The target is a bacterial HNH endonuclease: MTTNYTNTFIAVAPDCPVVVAEAPPVTATPTVAALQFELISEHPYEMTSDEILFAVHAIRNSISEAERAVGWERFFAKDQACLRASPLGKRYGWGTHHDADGRVALHGIGTPEYDRLAYRTDITHKAAMRSSRA

The starting nanobody, numbered sequentially along its chain, is: QVQLVESGGGLVQAGGSLRLSCAASGFTISFMFSYWYRQAPGKEREWVAAISGGTGRQEYADSVKGRFTISRDNAKNTVYLQMNSLKPEDTAVYYCYVVSLGEYWGQGTQVTVSA

Predicted complex (target, then binder):
Amino acid sequence: MTTNYTNTFIAVAPDCPVVVAEAPPVTATPTVAALQFELISEHPYEMTSDEILFAVHAIRNSISEAERAVGWERFFAKDQACLRASPLGKRYGWGTHHDADGRVALHGIGTPEYDRLAYRTDITHKAAMRSSRA
Amino acid sequence: QVQLVESGGGLVQAGGSLRLSCAASGFTISFMFSYWYRQAPGKEREWVAAISGGTGRQEYADSVKGRFTISRDNAKNTVYLQMNSLKPEDTAVYYCYVVSLGEYWGQGTQVTVSA
């Protein structure tokens, strides 16, 4: 299975509570959202969604370099939630742009870059999943 | 082999300052998160400060806010903790904790603050 998108902008969720993007909180141990944020922010357009999701999984489960090929096969043998499910878009106001090679960058609501991507007509548009609780 | 080595600990009088360093050896580091923890005798290890790798966001435990500053020098593969206005209750072994391609702990450095 794959979580990759190409030529796609995933806008923030319709019920995203912020009007300006904010970094996920830094806590005593890093959350999945905080790890995703740091990976993508440091490596704009360098990693696919699958690579980002697996990198977070590998860090949290201490998967060594030698174990990565097997770890990858095991990880993607099951359905994995894509970045539409991430708190980045659901809560913290971050859209993701997936380029022609499936490589991801973050763009925050409240910036001109977000607006340009949100209104492009030559790419696919999706939204982050709603939190669905009031 | 990945190793984190803390240094800069020692004995200091209350009100004084120390700067702790945590140097990585055996790899080039892209730290995602860097932390300082401390453990006083008979207590559980507690979080002190954190800095995120890419954005440099800093967070502190309430007990050290305004007195301690975490920083990072990626060119030197080093994390710092500047400790000012030290109090006897800051006496502990201080540990560096880093999240990168895995989770890594240093062996600790002793800080003792005398009255």
């Amino acid at each position: 299975m794959t979580t990759n998108y190409t030529n796609t902008f995933i806008a923030v969720a319709p019920d995203c509570p912020v009007v300006v993007a904010e970094a996920p909180p830094v806590t005593a141990t890093p959350t999945v959202a905080a790890l995703q944020f740091e990976l993508i922010s440091e490596h704009p357009y360098e990693m696919t969604s699958d690579e980002i999701l697996f990198a977070v999984h590998a860090i949290r489960n201490s998967i060594s370099e030698a174990e990565r090929a097997v770890g990858w096969e095991r990880f993607f043998a099951k359905d994995q939630a894509c970045l539409r499910a991430s708190p980045l878009g659901k809560r913290y106001g971050w859209g993701t742009h997936h380029d022609a090679d499936g490589r991801v960058a973050l763009h925050g609501i409240g910036t001109p870059e977000y607006d340009r991507l949100a209104y492009r007509t030559d790419i696919t548009h999706k939204a982050a999943m709603r939190s669905s609780r009031a | 082999q990945v190793q984190l080595v803390e240094s800069g600990g020692g004995l200091v009088q209350a009100g004084g300052s120390l700067r702790l360093s945590c140097a990585a050896s055996g790899f080039t580091i892209s730290f995602m998160f860097s932390y300082w923890y401390r453990q006083a005798p008979g207590k559980e290890r507690e979080w002190v400060a954190a800095i995120s790798g890419g954005t440099g966001r800093q967070e502190y435990a309430d007990s050290v806010k305004g007195r301690f500053t975490i920083s990072r020098d990626n060119a030197k593969n080093t994390v710092y903790l500047q400790m000012n206005s030290l109090k006897p209750e800051d006496t502990a072994v201080y540990y560096c904790y880093v999240v990168s391609l895995g989770e890594y702990w240093g062996q600790g450095t002793q800080v003792t603050v005398s009255a």

All structures and binding outcomes described here are computed predictions, not laboratory measurements.

## Mutant 1: G54->A

For G54->A, we expect stronger binding than for the starting nanobody. In CDR2, the glycine backbone hydrogen-bonds to E38 and E42 on a target helix. Alanine keeps the bond to E38, loses the other, and rests against both glutamates. Nearby, binder G53 gains a hydrogen bond to E38 as T55 loses one. The added methyl probably gives a closer fit to the helix. This mutant becomes the current lead.

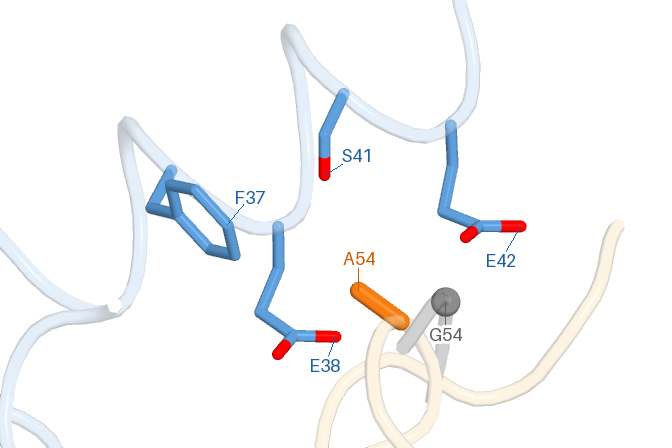
G54->A beside target E38 and E42, with the old residue gray, the new side chain orange and target residues blue. Throughout, dashed lines are the polar contacts of just the one model drawn; the text follows the consensus of the predictions, so the two can differ.

## Mutant 2: L101->F/E103->K

L101->F/E103->K seems to help predicted binding. In CDR3, L101 only grazes target L39 and I59, whereas the larger phenylalanine settles against L39. Lysine keeps the glutamate's contact with target I59 and adds hydrogen bonds to that residue's backbone and to target S62. Either the nonpolar contact or the new bonds could account for the gain. Both mutations are carried forward.

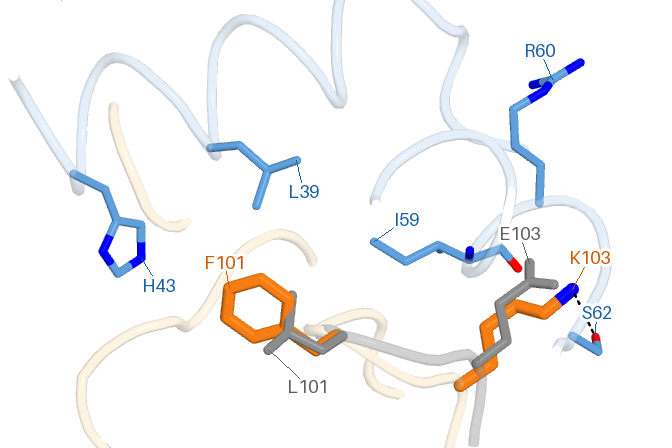
L101->F/E103->K with target L39, I59 and S62.

## Mutant 3: S100->M/F101->E

If tested, S100->M/F101->E is expected to come out behind the current lead. Binder residue 100 merely brushes target I59, whether serine or methionine. Glutamate at 101 makes a backbone hydrogen bond to target R68 but gives up the ring's contact with target L39. That lost hydrophobic contact is a plausible cost, though methionine may contribute. Neither mutation is kept.

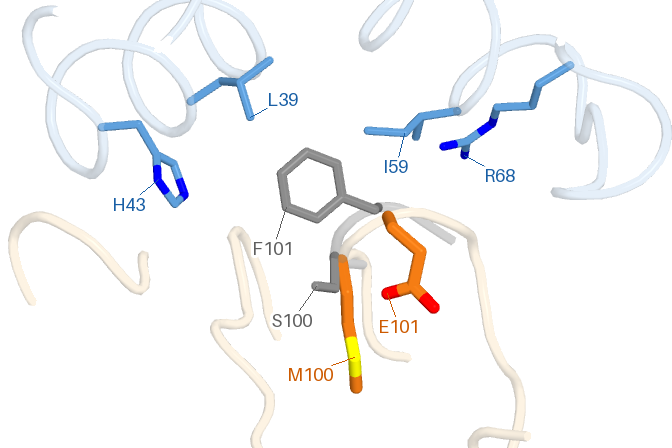
S100->M/F101->E near target L39, I59 and R68.

## Mutant 4: Y35->L/F101->A

For Y35->L/F101->A, we expect binding far weaker than the current lead's. Binder Y35, in CDR1, lies against A28 and P30 of a target loop and hydrogen-bonds to the backbone of T27. Leucine, with no hydroxyl or ring, retains only the A28 contact. Alanine at 101 loses target L39, though its backbone bonds to target R68. Trimming both aromatics probably loosens separate parts of the interface, and the pair is dropped.

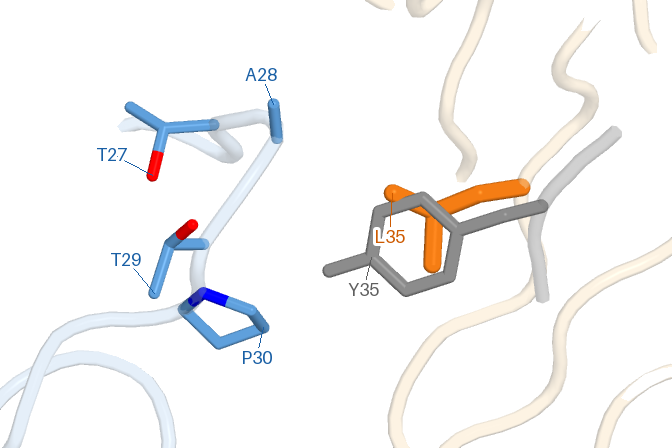
Y35->L beside target T27, A28 and P30.

## Mutant 5: F33->R/A54->L

F33->R/A54->L appears to hurt predicted binding severely. Binder F33, in CDR1, sits between V26 and P30 of the target loop and A34, L35 and E38 of the helix. The mutant cannot be placed reliably on the target, so its contacts are unknown. Arginine would bring charge into a mostly nonpolar pocket, and leucine might crowd the helix where binder A54 meets target E38 and E42. The current lead stands.

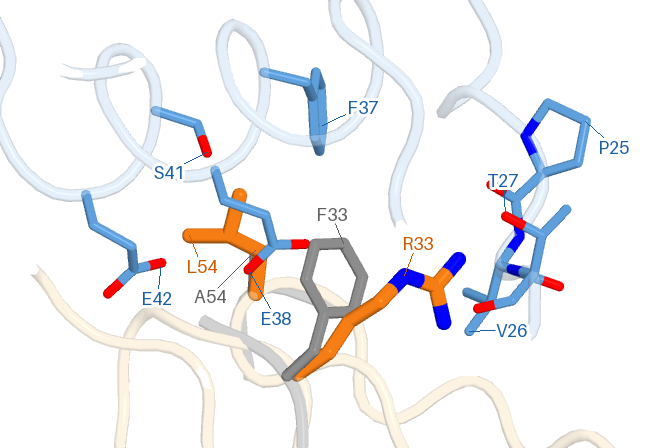
F33->R/A54->L laid onto the current lead's pose, near target V26, E38 and E42.

## Mutant 6: S30->D/K103->Y

In a test, S30->D/K103->Y is predicted to fall far behind the current lead. Residue 30 in CDR1 makes only glancing contact with target H43 in either form. Tyrosine at 103 still leans on target I59 but loses lysine's hydrogen bonds to the I59 backbone and target S62. A rigid ring may suit this polar edge poorly, although the new negative charge at 30 could also matter. Both mutations are discarded.

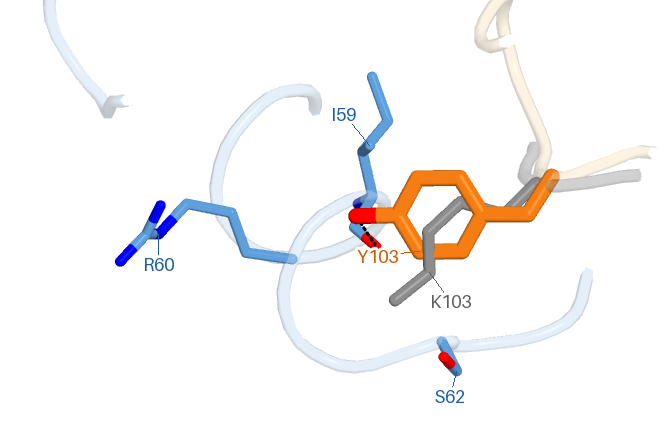
K103->Y with target I59, R60 and S62.

## Mutant 7: R57->Q/V99->I

We expect R57->Q/V99->I to bind more strongly than the current lead. Glutamine in CDR2 touches target V26 as arginine does, and isoleucine in CDR3 keeps valine's contact with target P30, while binder Y35 loses its own contact with that proline. These contacts do not explain the gain. Slightly more nonpolar bulk at 99 or the removal of a charge at 57 may help. Both mutations join the current lead.

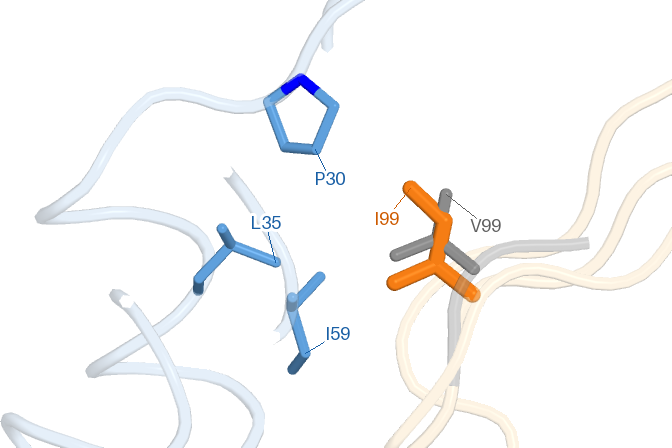
V99->I among target P30, L35 and I59.

## Mutant 8: F31->L/S52->R

F31->L/S52->R seems very damaging to predicted binding. Neither residue at binder position 31 engages the target consistently. In CDR2, arginine replaces serine's hydrogen bond to target E38 with a salt bridge, lies against target V26 and F37, and bonds to the backbone of P24. Meanwhile, binder F101 moves from target L39 to A55, I59 and R68, and binder K103 loses its bond to target S62. Despite its added contacts, the long arginine may disturb how the nanobody sits, though an indirect effect of L31 is possible. The pair is set aside.

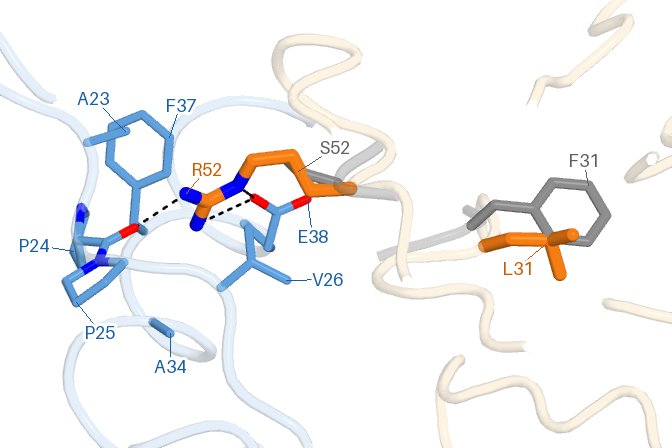
F31->L/S52->R with target P24, V26, F37 and E38.

## Mutant 9: F33->W/S52->A

If tested, F33->W/S52->A is expected to trail the current lead by a wide margin. No dependable bound arrangement emerges. Tryptophan may be too large for phenylalanine's pocket between the target loop and helix, and alanine lacks the hydroxyl with which binder S52 bonds to target E38. Either could be responsible, and neither is retained.

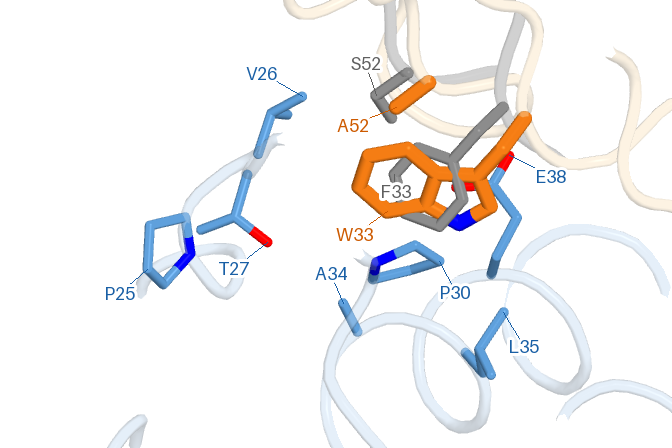
F33->W/S52->A near target V26, P30, A34, L35 and E38.

## Mutant 10: F33->L/S52->P

For F33->L/S52->P, we expect weaker binding than the current lead's. Leucine still meets target V26, P30 and E38 but no longer reaches A34 and L35. Proline touches target V26 and forfeits serine's hydrogen bond to E38, while binder Q57 and E59 lose contact with V26. A new bond from framework Y37 to the backbone of target A28 apparently cannot offset a partly filled pocket and an altered CDR2. The current lead is unchanged.

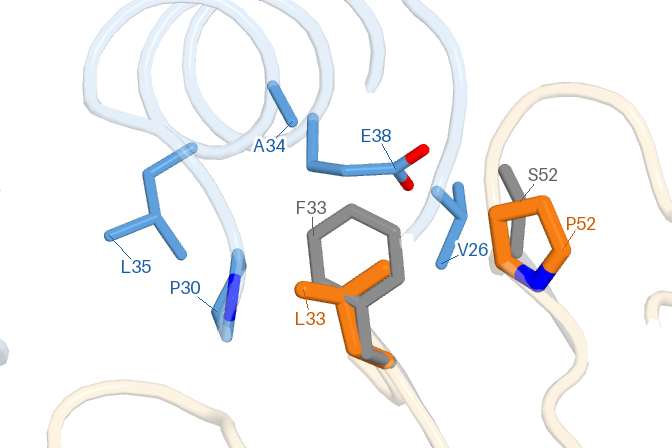
F33->L/S52->P with target V26, P30, A34, L35 and E38.

## Mutant 11: F33->R

F33->R alone appears to cut predicted binding sharply. The ring that spans the target loop and helix is gone, and the mutant has no trustworthy placement. Arginine is therefore enough to cause a large loss without A54->L, probably because burying its charge among target V26, P30, A34 and L35 costs more than nearby E38 can repay. Phenylalanine stays.

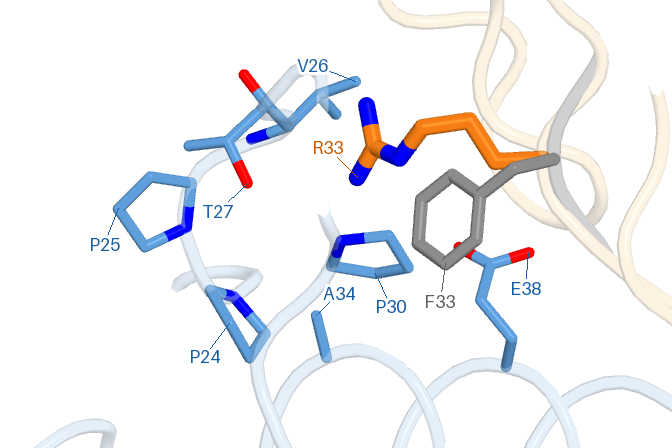
F33->R laid onto the current lead's pose, among target V26, P30, A34 and E38.

## Mutant 12: I29->F/M32->L

In a test, I29->F/M32->L is predicted to come out ahead of the current lead. In CDR1, I29 has no lasting contact with the target, whereas phenylalanine reaches target L39 and H43. Leucine at 32 keeps methionine's contacts with target E38 and L39 but not L35 and I59. Binder F101 shifts from L39 to target A55 and R68, and the backbone of binder A54 bonds to target E42. The new ring plausibly widens the hydrophobic patch, but the two effects are not separated. Both mutations are carried forward.

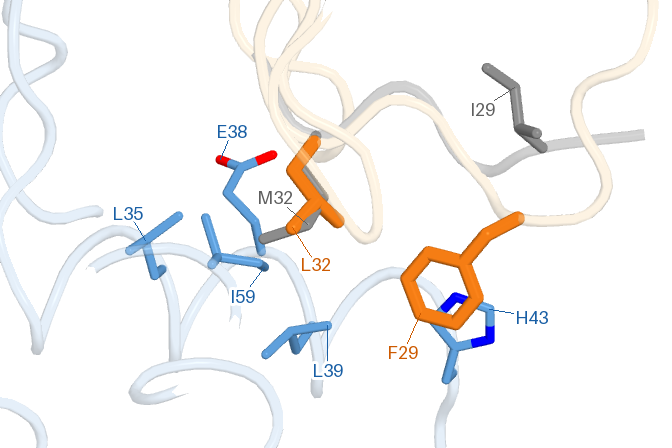
I29->F/M32->L with target L35, E38, L39, H43 and I59.

## Mutant 13: E59->R/S100->M

We expect E59->R/S100->M to bind far more weakly than the current lead. Binder residue 59, in CDR2, contacts target V26 before and after, and residue 100 still only skims target I59. The losses appear in CDR1, where F29 leaves target L39 and S30 loses a hydrogen bond to target H43. Local contacts offer no explanation, though charge reversal or added bulk might act indirectly. Neither mutation is kept.

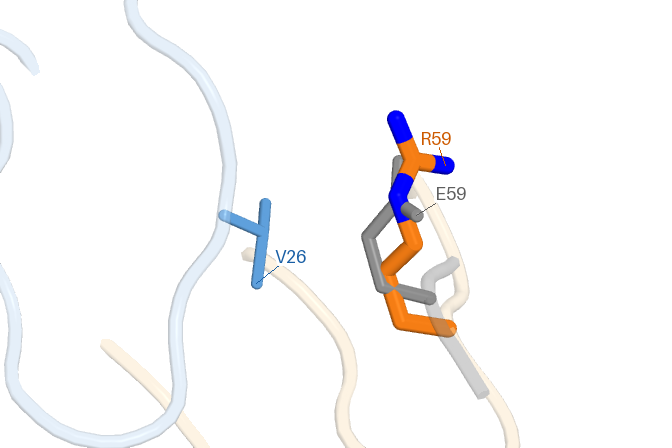
Binder E59->R beside target V26.

## Mutant 14: K103->Q

K103->Q seems neutral for predicted binding. Lysine rests against target I59 and hydrogen-bonds to target S62, while glutamine bonds to the I59 backbone instead. One polar contact appears to substitute for another, suggesting that a positive charge is not essential here. The current lead keeps lysine.

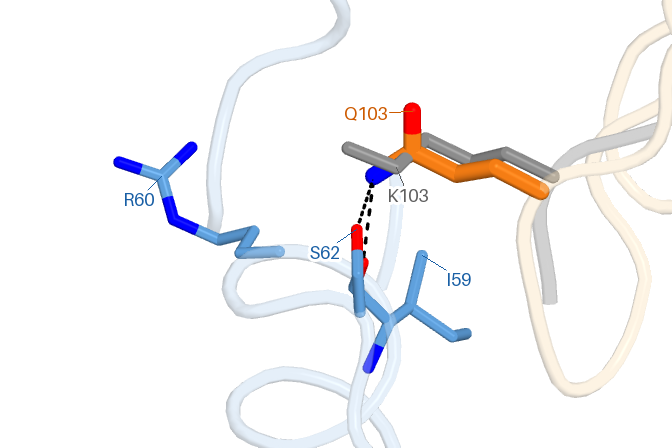
K103->Q near target I59, R60 and S62.

## Mutant 15: G56->S/K103->R

If tested, G56->S/K103->R is expected to finish about level with the current lead. Residue 56 in CDR2 makes no persistent target contact as glycine or serine. Arginine preserves the bond to target S62 and exchanges packing against target I59 for a bond to its backbone. This fits a position that accepts various flexible hydrogen-bond donors. The pair is not adopted.

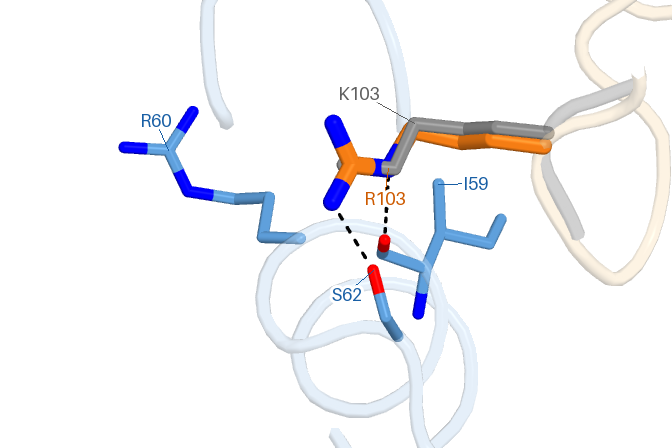
K103->R with target I59, R60 and S62.

## Mutant 16: F33->P

For F33->P, we expect binding much weaker than the current lead's. The mutant yields no reliable complex from which to read contacts. Proline is probably too short to reach from target V26 and P30 across to A34, L35 and E38 as phenylalanine does, and its constrained backbone may distort CDR1. The mutation is dropped.

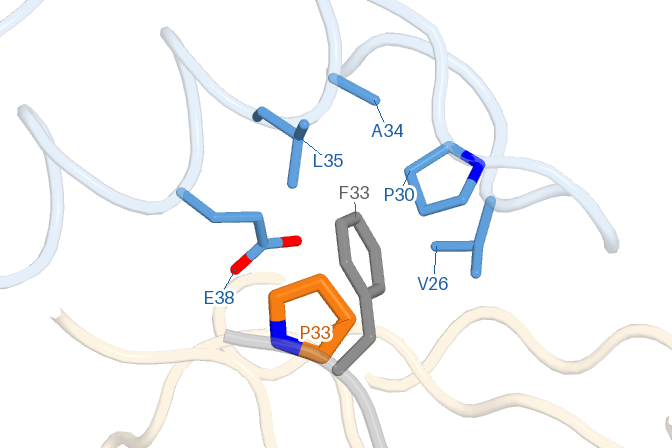
F33->P among target V26, P30, A34, L35 and E38.

## What the predictions favor

The best design overall is mutant 12, which carries I29->F/M32->L/G54->A/R57->Q/V99->I/L101->F/E103->K and is predicted to bind far better than the starting nanobody.

Its sequence is: QVQLVESGGGLVQAGGSLRLSCAASGFTFSFLFSYWYRQAPGKEREWVAAISGATGQQEYADSVKGRFTISRDNAKNTVYLQMNSLKPEDTAVYYCYVISFGKYWGQGTQVTVSA

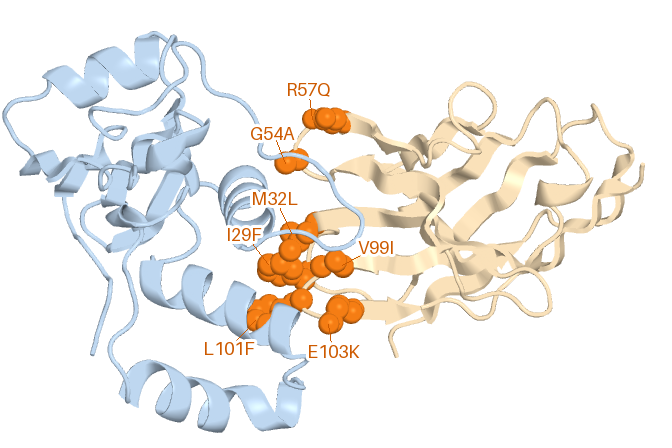
The final complex, with the target pale blue, the binder pale orange and side chains that differ from the start as orange spheres.

The predictions favor phenylalanine at binder position 33, filling the mostly nonpolar pocket between the target's loop and helix. Beside it, they favor small CDR2 residues: S52 and the backbones of G53 and A54 hydrogen-bond to target E38. Binder Y35 holds the loop with its ring and hydroxyl, supported by W47, Q57 and E59.

Around this core, the favored designs carry hydrophobic side chains, each introduced as part of a pair: F29 and L32 on target L39, I99 on target P30 and I59, and F101 on target A55 and R68. At binder position 103, a flexible hydrogen-bond donor suits the edge near target I59 and S62, with lysine, glutamine and arginine faring similarly.

The clearest things to avoid are arginine and proline at binder position 33. Paired mutations also argue, less directly, against resizing that ring, replacing S52, removing the aromatics at 35 and 101, and introducing D30, R59, M100 or Y103. Extra contacts alone do not ensure better predicted binding, and every gain leaves F33 and S52 in place.